The target is RecX, a bacterial regulatory protein that modulates the recombinase RecA. The site is a mostly helical surface with adjoining loops, where basic and acidic side chains lie beside exposed aromatic ones.

Target sequence: MKDKFKNPIPELVPDEVYIRLKEQNIIDEKAVRDYLIRKKFRELRSQKISAGDAIDYIREEYPYLQFDTIRKIVYQINKSNFS

Starting antibody Fv: VH: EVKLEESGGGLVQPGGSMKLSCAASGFNFKTLDVDWVRQSPEKGLEWVAEIFVILNGVAIHYAESVKGRFTVSRDDSKSSVYLQMNSLRAEDTGIYYCSGAGLAYWGQGTLVTVSA VL: QVVLTQSPGIMSASPGEKVTITCSASSSIRRVYWFQQKPGTSPKLWIYSTSNLSSGVPARFRGSGSGTSYSLTISRMEAEDAATYYCQQDGRETQTFGGGTKLEIK

A model of the two together, with the target as the first chain:
Amino acid sequence: MKDKFKNPIPELVPDEVYIRLKEQNIIDEKAVRDYLIRKKFRELRSQKISAGDAIDYIREEYPYLQFDTIRKIVYQINKSNFS
Amino acid sequence: EVKLEESGGGLVQPGGSMKLSCAASGFNFKTLDVDWVRQSPEKGLEWVAEIFVILNGVAIHYAESVKGRFTVSRDDSKSSVYLQMNSLRAEDTGIYYCSGAGLAYWGQGTLVTVSA
Amino acid sequence: QVVLTQSPGIMSASPGEKVTITCSASSSIRRVYWFQQKPGTSPKLWIYSTSNLSSGVPARFRGSGSGTSYSLTISRMEAEDAATYYCQQDGRETQTFGGGTKLEIK
Repeated sequence: MKDKFKNPIPELVPDEVYIRLKEQNIIDEKAVRDYLIRKKFRELRSQKISAGDAIDYIREEYPYLQFDTIRKIVYQINKSNFS
Repeated sequence: EVKLEESGGGLVQPGGSMKLSCAASGFNFKTLDVDWVRQSPEKGLEWVAEIFVILNGVAIHYAESVKGRFTVSRDDSKSSVYLQMNSLRAEDTGIYYCSGAGLAYWGQGTLVTVSA
Repeated sequence: QVVLTQSPGIMSASPGEKVTITCSASSSIRRVYWFQQKPGTSPKLWIYSTSNLSSGVPARFRGSGSGTSYSLTISRMEAEDAATYYCQQDGRETQTFGGGTKLEIK
């Protein structure tokens, strides 16, 4: 059974809150994706995996993203997030 | 705008010590990985060390040529990374760069000259 | 530790000539990065992950390769392309740079 209401960020918000936000279409899915990518990157780096190899691992789950795109996400090179 | 600025270079005798600073501005410093890279006419670019963010702190890697002599540290309150260089040798002479975010951003470098 | 050997060390090219710079690794690696540096300036990350041009890099540049053999190609040399080019790898315990290729305009 696919759980389309499963909360991907339970460390940030309770499950019931996430479900209500999703039902109201106020979840920024790209921002959630990018958060999960950054979290996985730092987890892999904690395991002494090189930065390049960590990005390659992440690309297995996100094969539609280019290496450089993931690199910009994990290093937060895009400055628009600040304002 | 983001900026990295090195300082602390100068002339030092062999066997001496020197501390370089790398001030970062415009970055989210708590997630910034920093590399030290040096450059000389003889060797070109040479990676020196990396301090990088992990889940429960930071980790540091050193080039074999500097292990035991150089120490990297960071101070989040000052948005700065430091390179403490001890037991300096003539072959440590060069321009020292700090570079951030996977070598995407570079400072202008600071010259270190190790000469009697 | 992976050693990167660049060839040639120095070369000259006339405007409009095709330029190829090579980077050979002592053992198989997954990717290289290329840096451009002009005198008196800091290196610039020029090509990401073997083949992806950084923002602002002219389309005449191309990166390619796999395994132990990688290259940077300029389809038509221009005067502004004169610089030193370094390859670099990050897929191991330590990072290493190639020795550099100085590209001069004739």

Residues are numbered sequentially along each chain, not by an antibody convention. All structures and binding effects are computed, and none is measured experimentally.

In the starting model, heavy-chain CDR-H1 and CDR-H2 engage target Arg42 and Arg45, while CDR-H3 meets Tyr75 and Ile77. The light chain covers target Phe67 and pairs arginines with Asp53 and Asp56. Each design is compared with the baseline, the best design so far, which is initially this Fv.

## Design 1

Heavy-chain D33V and V53Q give no clear predicted change and are not kept. Val33 stays against target Tyr75 but cannot form the salt bridge to Arg42, and Gln53 loses the backbone hydrogen bond to that arginine. New contacts, including heavy-chain Ala59 with target Ser46 and heavy-chain His61 with target Lys48, may compensate.

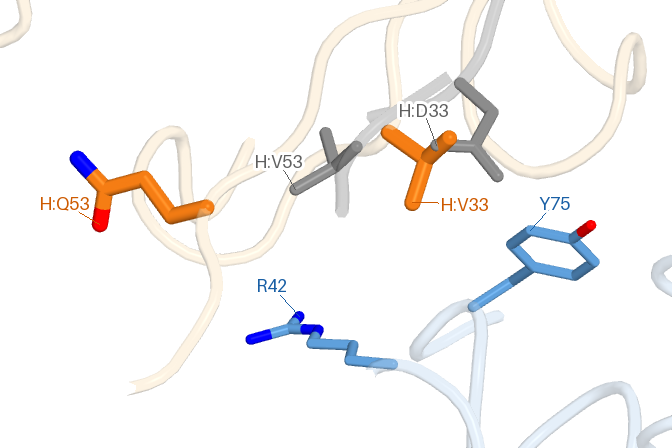
Heavy-chain D33V and V53Q with target Arg42 and Tyr75, showing old side chains in gray, new ones in orange and target residues in blue. Here and below, any dashes link polar atoms that lie close in one sampled model; the text follows the consensus of the predictions, so the two can differ.

## Design 2

Heavy-chain V53I yields a predicted gain and becomes the baseline. This CDR-H2 residue keeps its backbone hydrogen bond to target Arg42 and now also rests against it. The extra carbon probably improves the fit along the arginine's aliphatic stem.

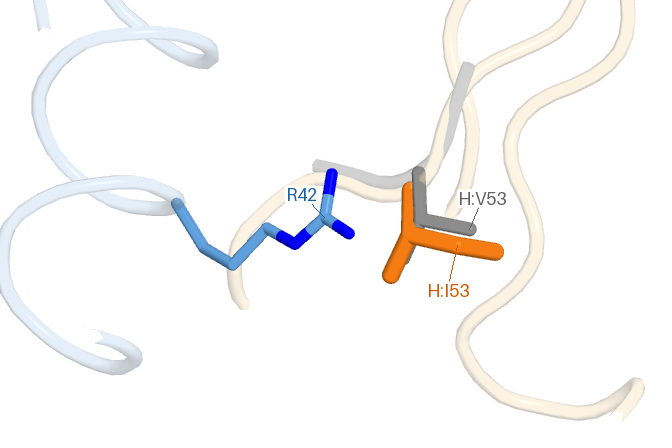
Heavy-chain V53I beside target Arg42.

## Design 3

With heavy-chain T31I and F52Y, the prediction is about level and the baseline stands. Ile31 still touches target Gln76 but lacks the hydroxyl to hydrogen-bond with it. Tyr52 lies against target Arg45 as phenylalanine does, while heavy-chain Ile53 loses its packing with target Arg42.

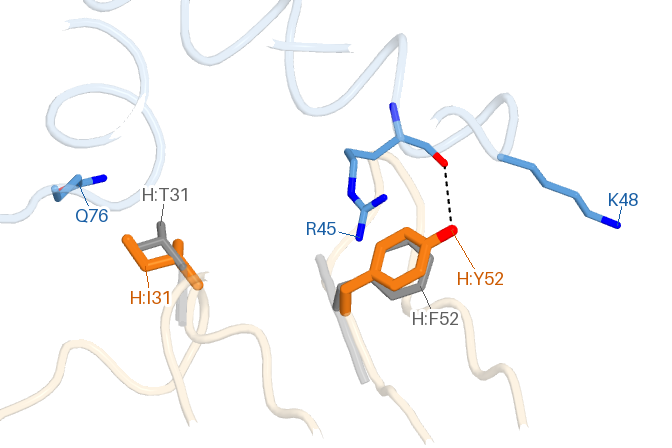
Heavy-chain T31I and F52Y with target Arg45, Lys48 and Gln76.

## Design 4

Heavy-chain A101D with light-chain E93R produces a large predicted loss and is discarded. Asp101 bonds to the backbone of target Gln76, but gives up Ile77 and puts a charge against Tyr75. Arg93 trades a salt bridge with target Lys48 for packing and a bond to its backbone, and light-chain Arg30 and Arg31 lose their salt bridges to target Asp53. Charge burial and lost ion pairs could both contribute.

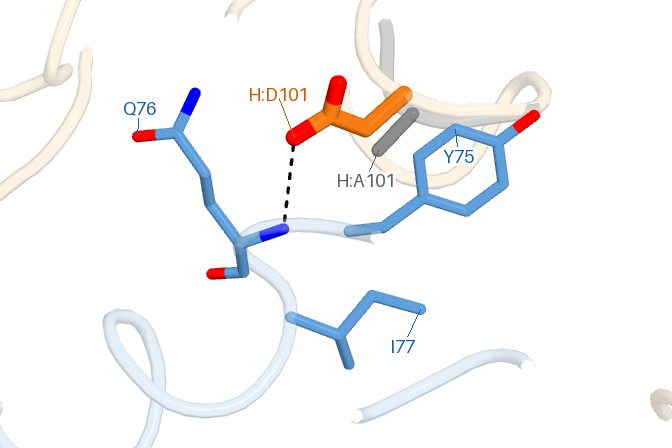
Heavy-chain A101D near target Tyr75, Gln76 and Ile77.

## Design 5

A predicted loss follows heavy-chain D33E and I53L, so neither is kept. The longer Glu33 pairs with target Arg45 instead of Arg42 and leaves Tyr75. Heavy-chain positions 31 and 53 both lose their backbone hydrogen bonds to target Arg42, suggesting that the paired edits loosen the hold on this arginine.

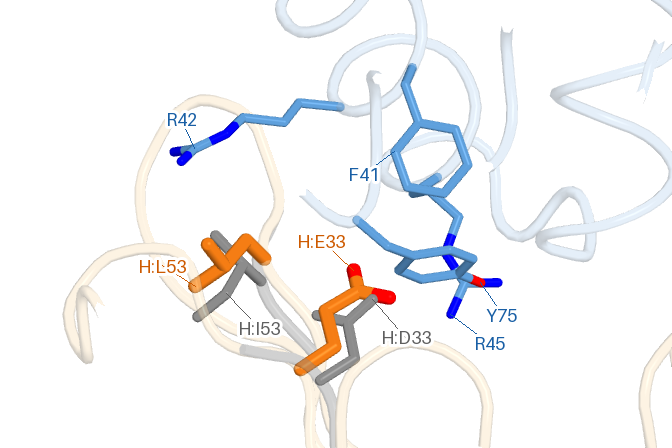
Heavy-chain D33E and I53L with target Phe41, Arg42, Arg45 and Tyr75.

## Design 6

Light-chain Y33R is predicted to be roughly neutral and is not adopted. The CDR-L1 tyrosine only grazes target Gly52 and Phe67, and arginine finds no lasting partner, so there appears to be little to lose.

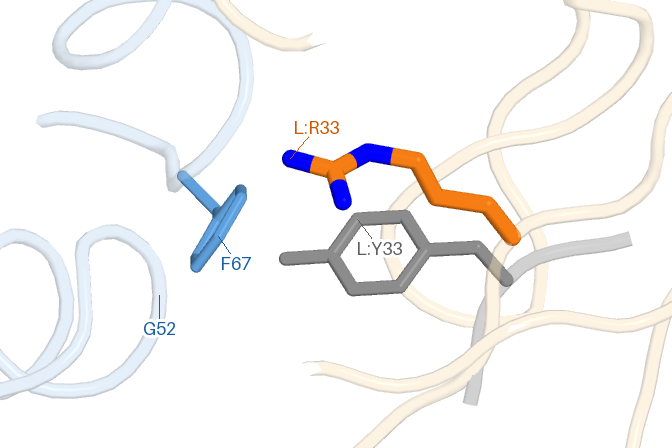
Light-chain Y33R near target Gly52 and Phe67.

## Design 7

Heavy-chain I54V leaves predicted binding about the same, and Ile54 stays. The smaller valine still reaches target Arg45 and Ser46, so either branched side chain seems adequate. A backbone hydrogen bond also appears from heavy-chain Gly102 to target Arg71, without evident benefit.

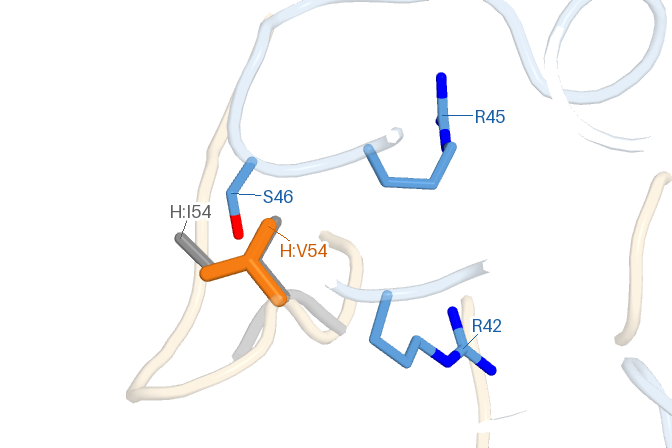
Heavy-chain I54V with target Arg42, Arg45 and Ser46.

## Design 8

Heavy-chain F52I and Y105F make little predicted difference and are set aside. Ile52 preserves the contact with target Arg45, and Phe105 that with target Ile77. Neither the ring at 52 nor the hydroxyl at 105 appears essential.

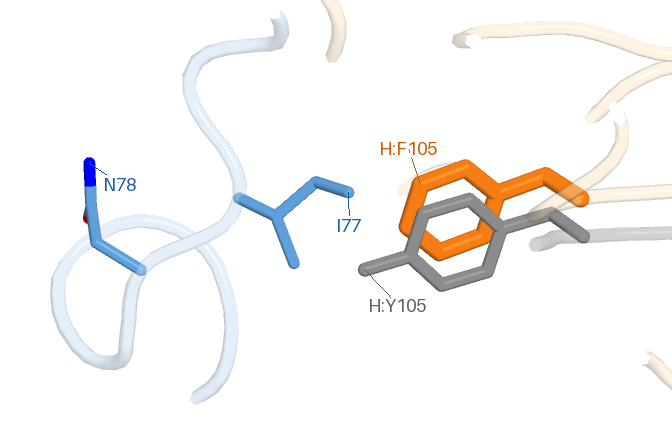
Heavy-chain Y105F beside target Ile77 and Asn78.

## Design 9

Light-chain R92E brings neither a predicted gain nor a loss, and the baseline holds. Arg92, in CDR-L3, merely brushes target Ser50, and glutamate is similarly peripheral to Ser50 and Lys48. This probably explains why charge reversal is tolerated.

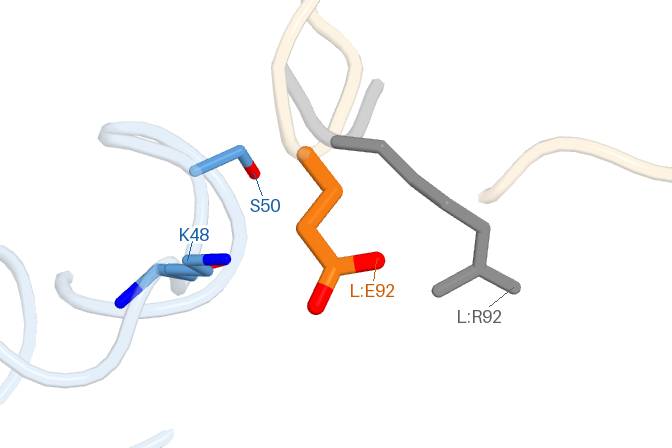
Light-chain R92E near target Lys48 and Ser50.

## Design 10

The prediction for light-chain Y33F is essentially unchanged, and the edit is dropped. Phenylalanine sits more firmly against target Phe67 than tyrosine does, and light-chain Arg31 also meets that ring. The added contacts bring no evident advantage.

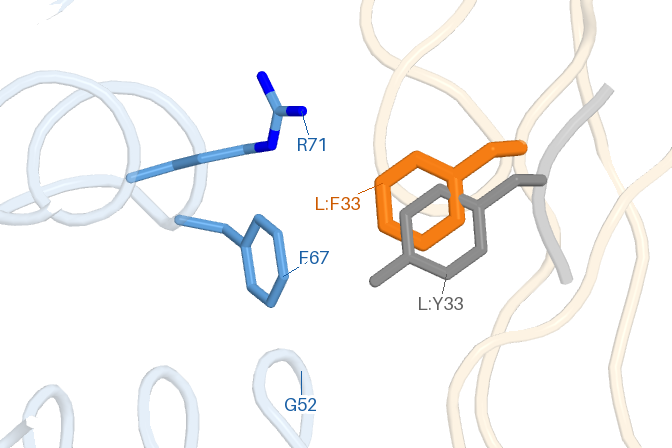
Light-chain Y33F with target Gly52, Phe67 and Arg71.

## Design 11

Heavy-chain I53P incurs a predicted loss, so isoleucine remains. Proline retains the backbone hydrogen bond and packing with target Arg42, so its own contacts do not explain the result. Target Arg45 loses contact with heavy-chain Ile54 and pairs with heavy-chain Asp33, hinting that the rigid ring reshapes CDR-H2.

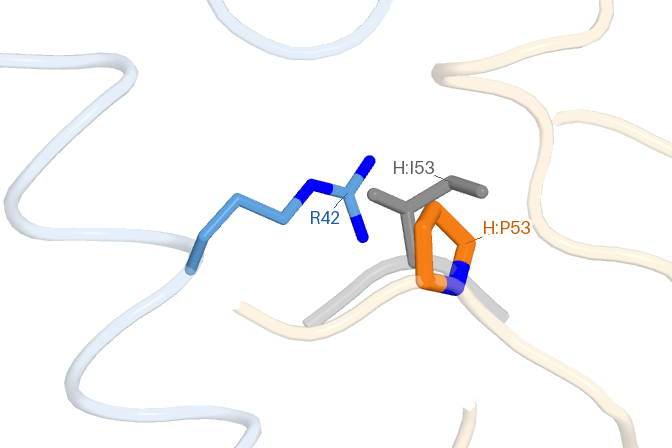
Heavy-chain I53P beside target Arg42.

## Design 12

Combining heavy-chain D33T and F52L gives a predicted loss, and both are discarded. Leu52 maintains contact with target Arg45, but Thr33 forfeits the Arg42 salt bridge and scarcely reaches Tyr75. Backbone hydrogen bonds from heavy-chain Thr31 and Ile53 to target Arg42 also disappear. Since design 1 tolerates losing the salt bridge, this wider disruption is the likelier cause.

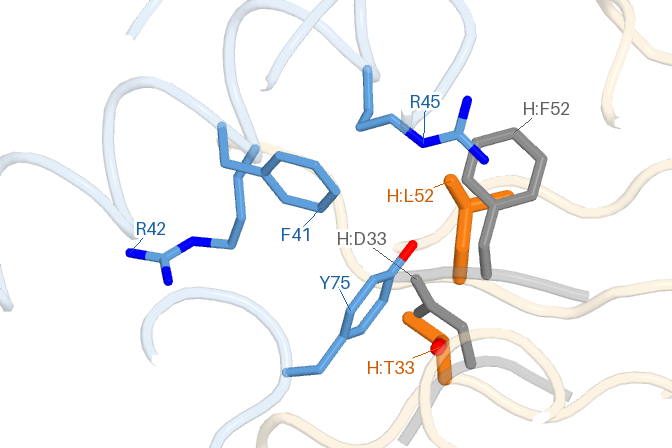
Heavy-chain D33T and F52L with target Phe41, Arg42, Arg45 and Tyr75.

## Design 13

Heavy-chain D33E plus light-chain S49F results in a predicted loss and is not kept. Glu33 bridges target Arg42 and Arg45, touches Phe41 and hydrogen-bonds to Tyr75. Phe49 keeps target Phe67 and adds Asp56, while heavy-chain Thr31 moves a hydrogen bond from target Gln76 to the Tyr75 backbone. These richer contacts do not account for the loss, although a ring shielding Asp56 from water could be costly.

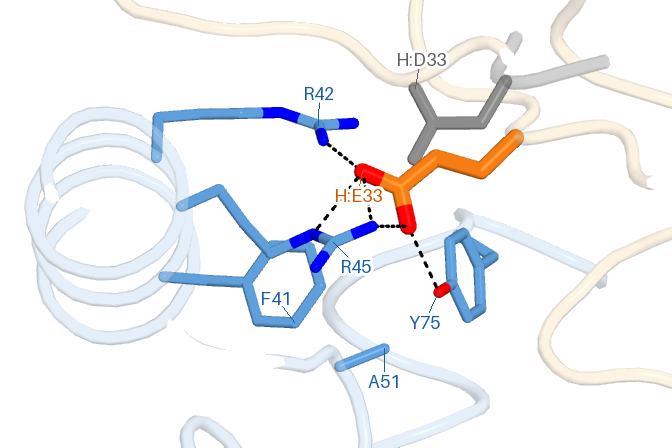
Heavy-chain D33E among target Phe41, Arg42, Arg45, Ala51 and Tyr75.

## Design 14

Heavy-chain T31V and F52Y bring a predicted gain, and both enter the baseline. Val31 gives up the hydrogen bond to target Gln76 but nestles against both Gln76 and Tyr75, keeping its backbone bond to Arg42. Tyr52 remains against target Arg45, and heavy-chain Asp33 gains a hydrogen bond to target Tyr75. Design 3 differs only in having Ile31, so alongside Tyr52 the smaller valine apparently fits better.

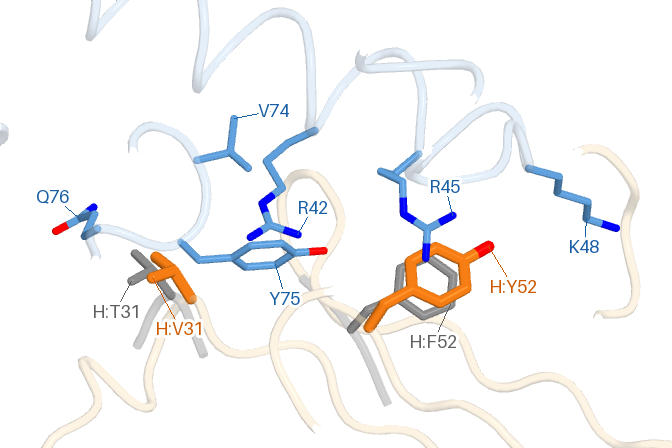
Heavy-chain T31V and F52Y with target Arg42, Arg45, Tyr75 and Gln76.

## Design 15

Heavy-chain A101I and light-chain R30M lead to a predicted loss and are dropped. Ile101 keeps alanine's contacts and adds target Ile77, but neutral Met30 cannot form the salt bridge to target Asp53. Light-chain Tyr33 also slips off target Phe67. The missing ion pair is a plausible cause, though neither edit is tested alone.

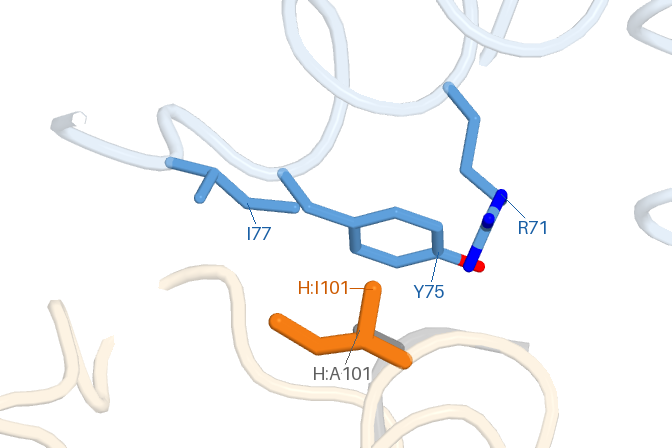
Heavy-chain A101I near target Arg71, Tyr75 and Ile77.

## Design 16

Heavy-chain V31N and G102H leave the prediction level, and the baseline stands. Asn31 restores a hydrogen bond to target Gln76 at the expense of valine's nonpolar contacts. His102 reaches target Ala51 and Tyr75, whereas glycine hardly meets Tyr75. The two effects may cancel.

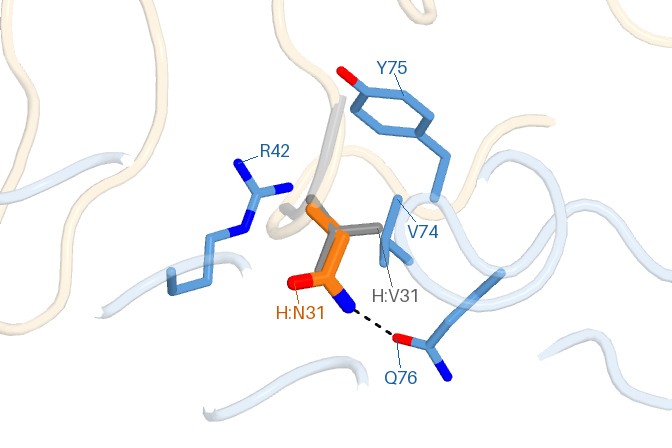
Heavy-chain V31N with target Arg42, Val74, Tyr75 and Gln76.

## Design 17

Heavy-chain Y52W causes a predicted loss, so tyrosine is retained. Tryptophan keeps target Arg45 and extends to Lys48, but light-chain Tyr33 loses target Phe67. The bulkier ring may shift how the Fv sits.

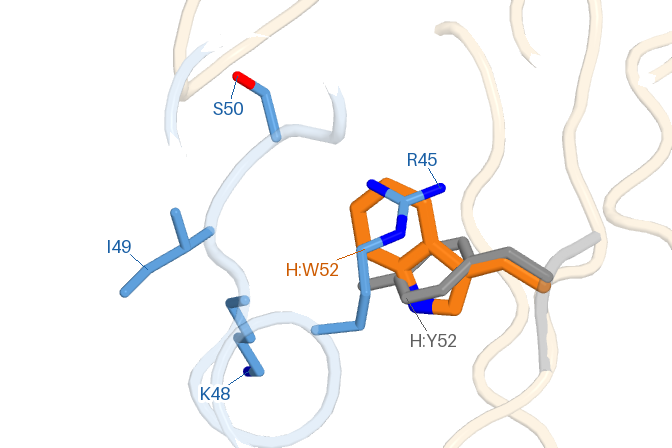
Heavy-chain Y52W with target Arg45, Lys48, Ile49 and Ser50.

## Design 18

Heavy-chain G102M delivers a predicted gain and is carried forward. Where glycine only skims target Tyr75, methionine extends from CDR-H3 to lie among Ala51, Ile55, Phe67, Arg71 and Tyr75. Its flexible, nonpolar side chain probably fills a largely hydrophobic pocket that glycine leaves empty.

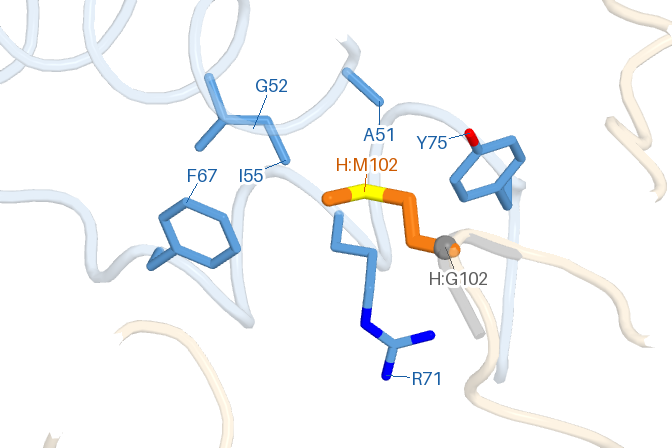
Heavy-chain G102M among target Ala51, Ile55, Phe67, Arg71 and Tyr75.

## The resulting interface

Design 18 is the best overall, with a large predicted gain over the starting Fv and a confidently modelled interface. It carries heavy-chain T31V, F52Y, V53I and G102M, with the light chain unchanged.

Final sequence: VH: EVKLEESGGGLVQPGGSMKLSCAASGFNFKVLDVDWVRQSPEKGLEWVAEIYIILNGVAIHYAESVKGRFTVSRDDSKSSVYLQMNSLRAEDTGIYYCSGAMLAYWGQGTLVTVSA VL: QVVLTQSPGIMSASPGEKVTITCSASSSIRRVYWFQQKPGTSPKLWIYSTSNLSSGVPARFRGSGSGTSYSLTISRMEAEDAATYYCQQDGRETQTFGGGTKLEIK

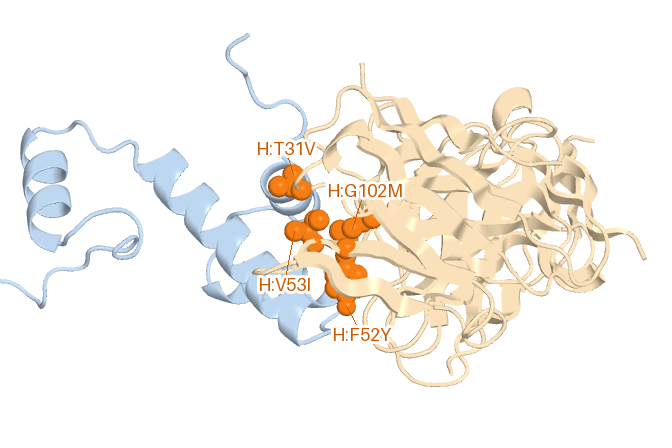
The final complex, with the target in pale blue, the binder in pale orange and side chains that differ from the start as orange spheres.

The predictions favor well-fitted nonpolar side chains added around an intact polar network. In the heavy chain, that means methionine at 102 between target Phe67 and Tyr75, isoleucine at 53 against target Arg42, and a compact valine at 31 beside target Tyr75, together with tyrosine at 52 against target Arg45. Heavy-chain Asp33 and Glu50 pair with these arginines, and the backbone at 31 and 53 holds Arg42. Light-chain Arg30 and Arg31 supply positive charge to target Asp53 and Asp56, while light-chain Tyr33, Tyr48 and Ser49 cover target Phe67.

The predictions disfavor proline at heavy-chain 53 and tryptophan at heavy-chain 52. With less certainty, because the evidence comes from paired edits, they also discourage replacing heavy-chain Asp33 or Ala101, or removing the salt bridges of light-chain Arg30 and Glu93. They favor extra contact chiefly where the existing hold on target Arg42, Asp53 and Phe67 is preserved.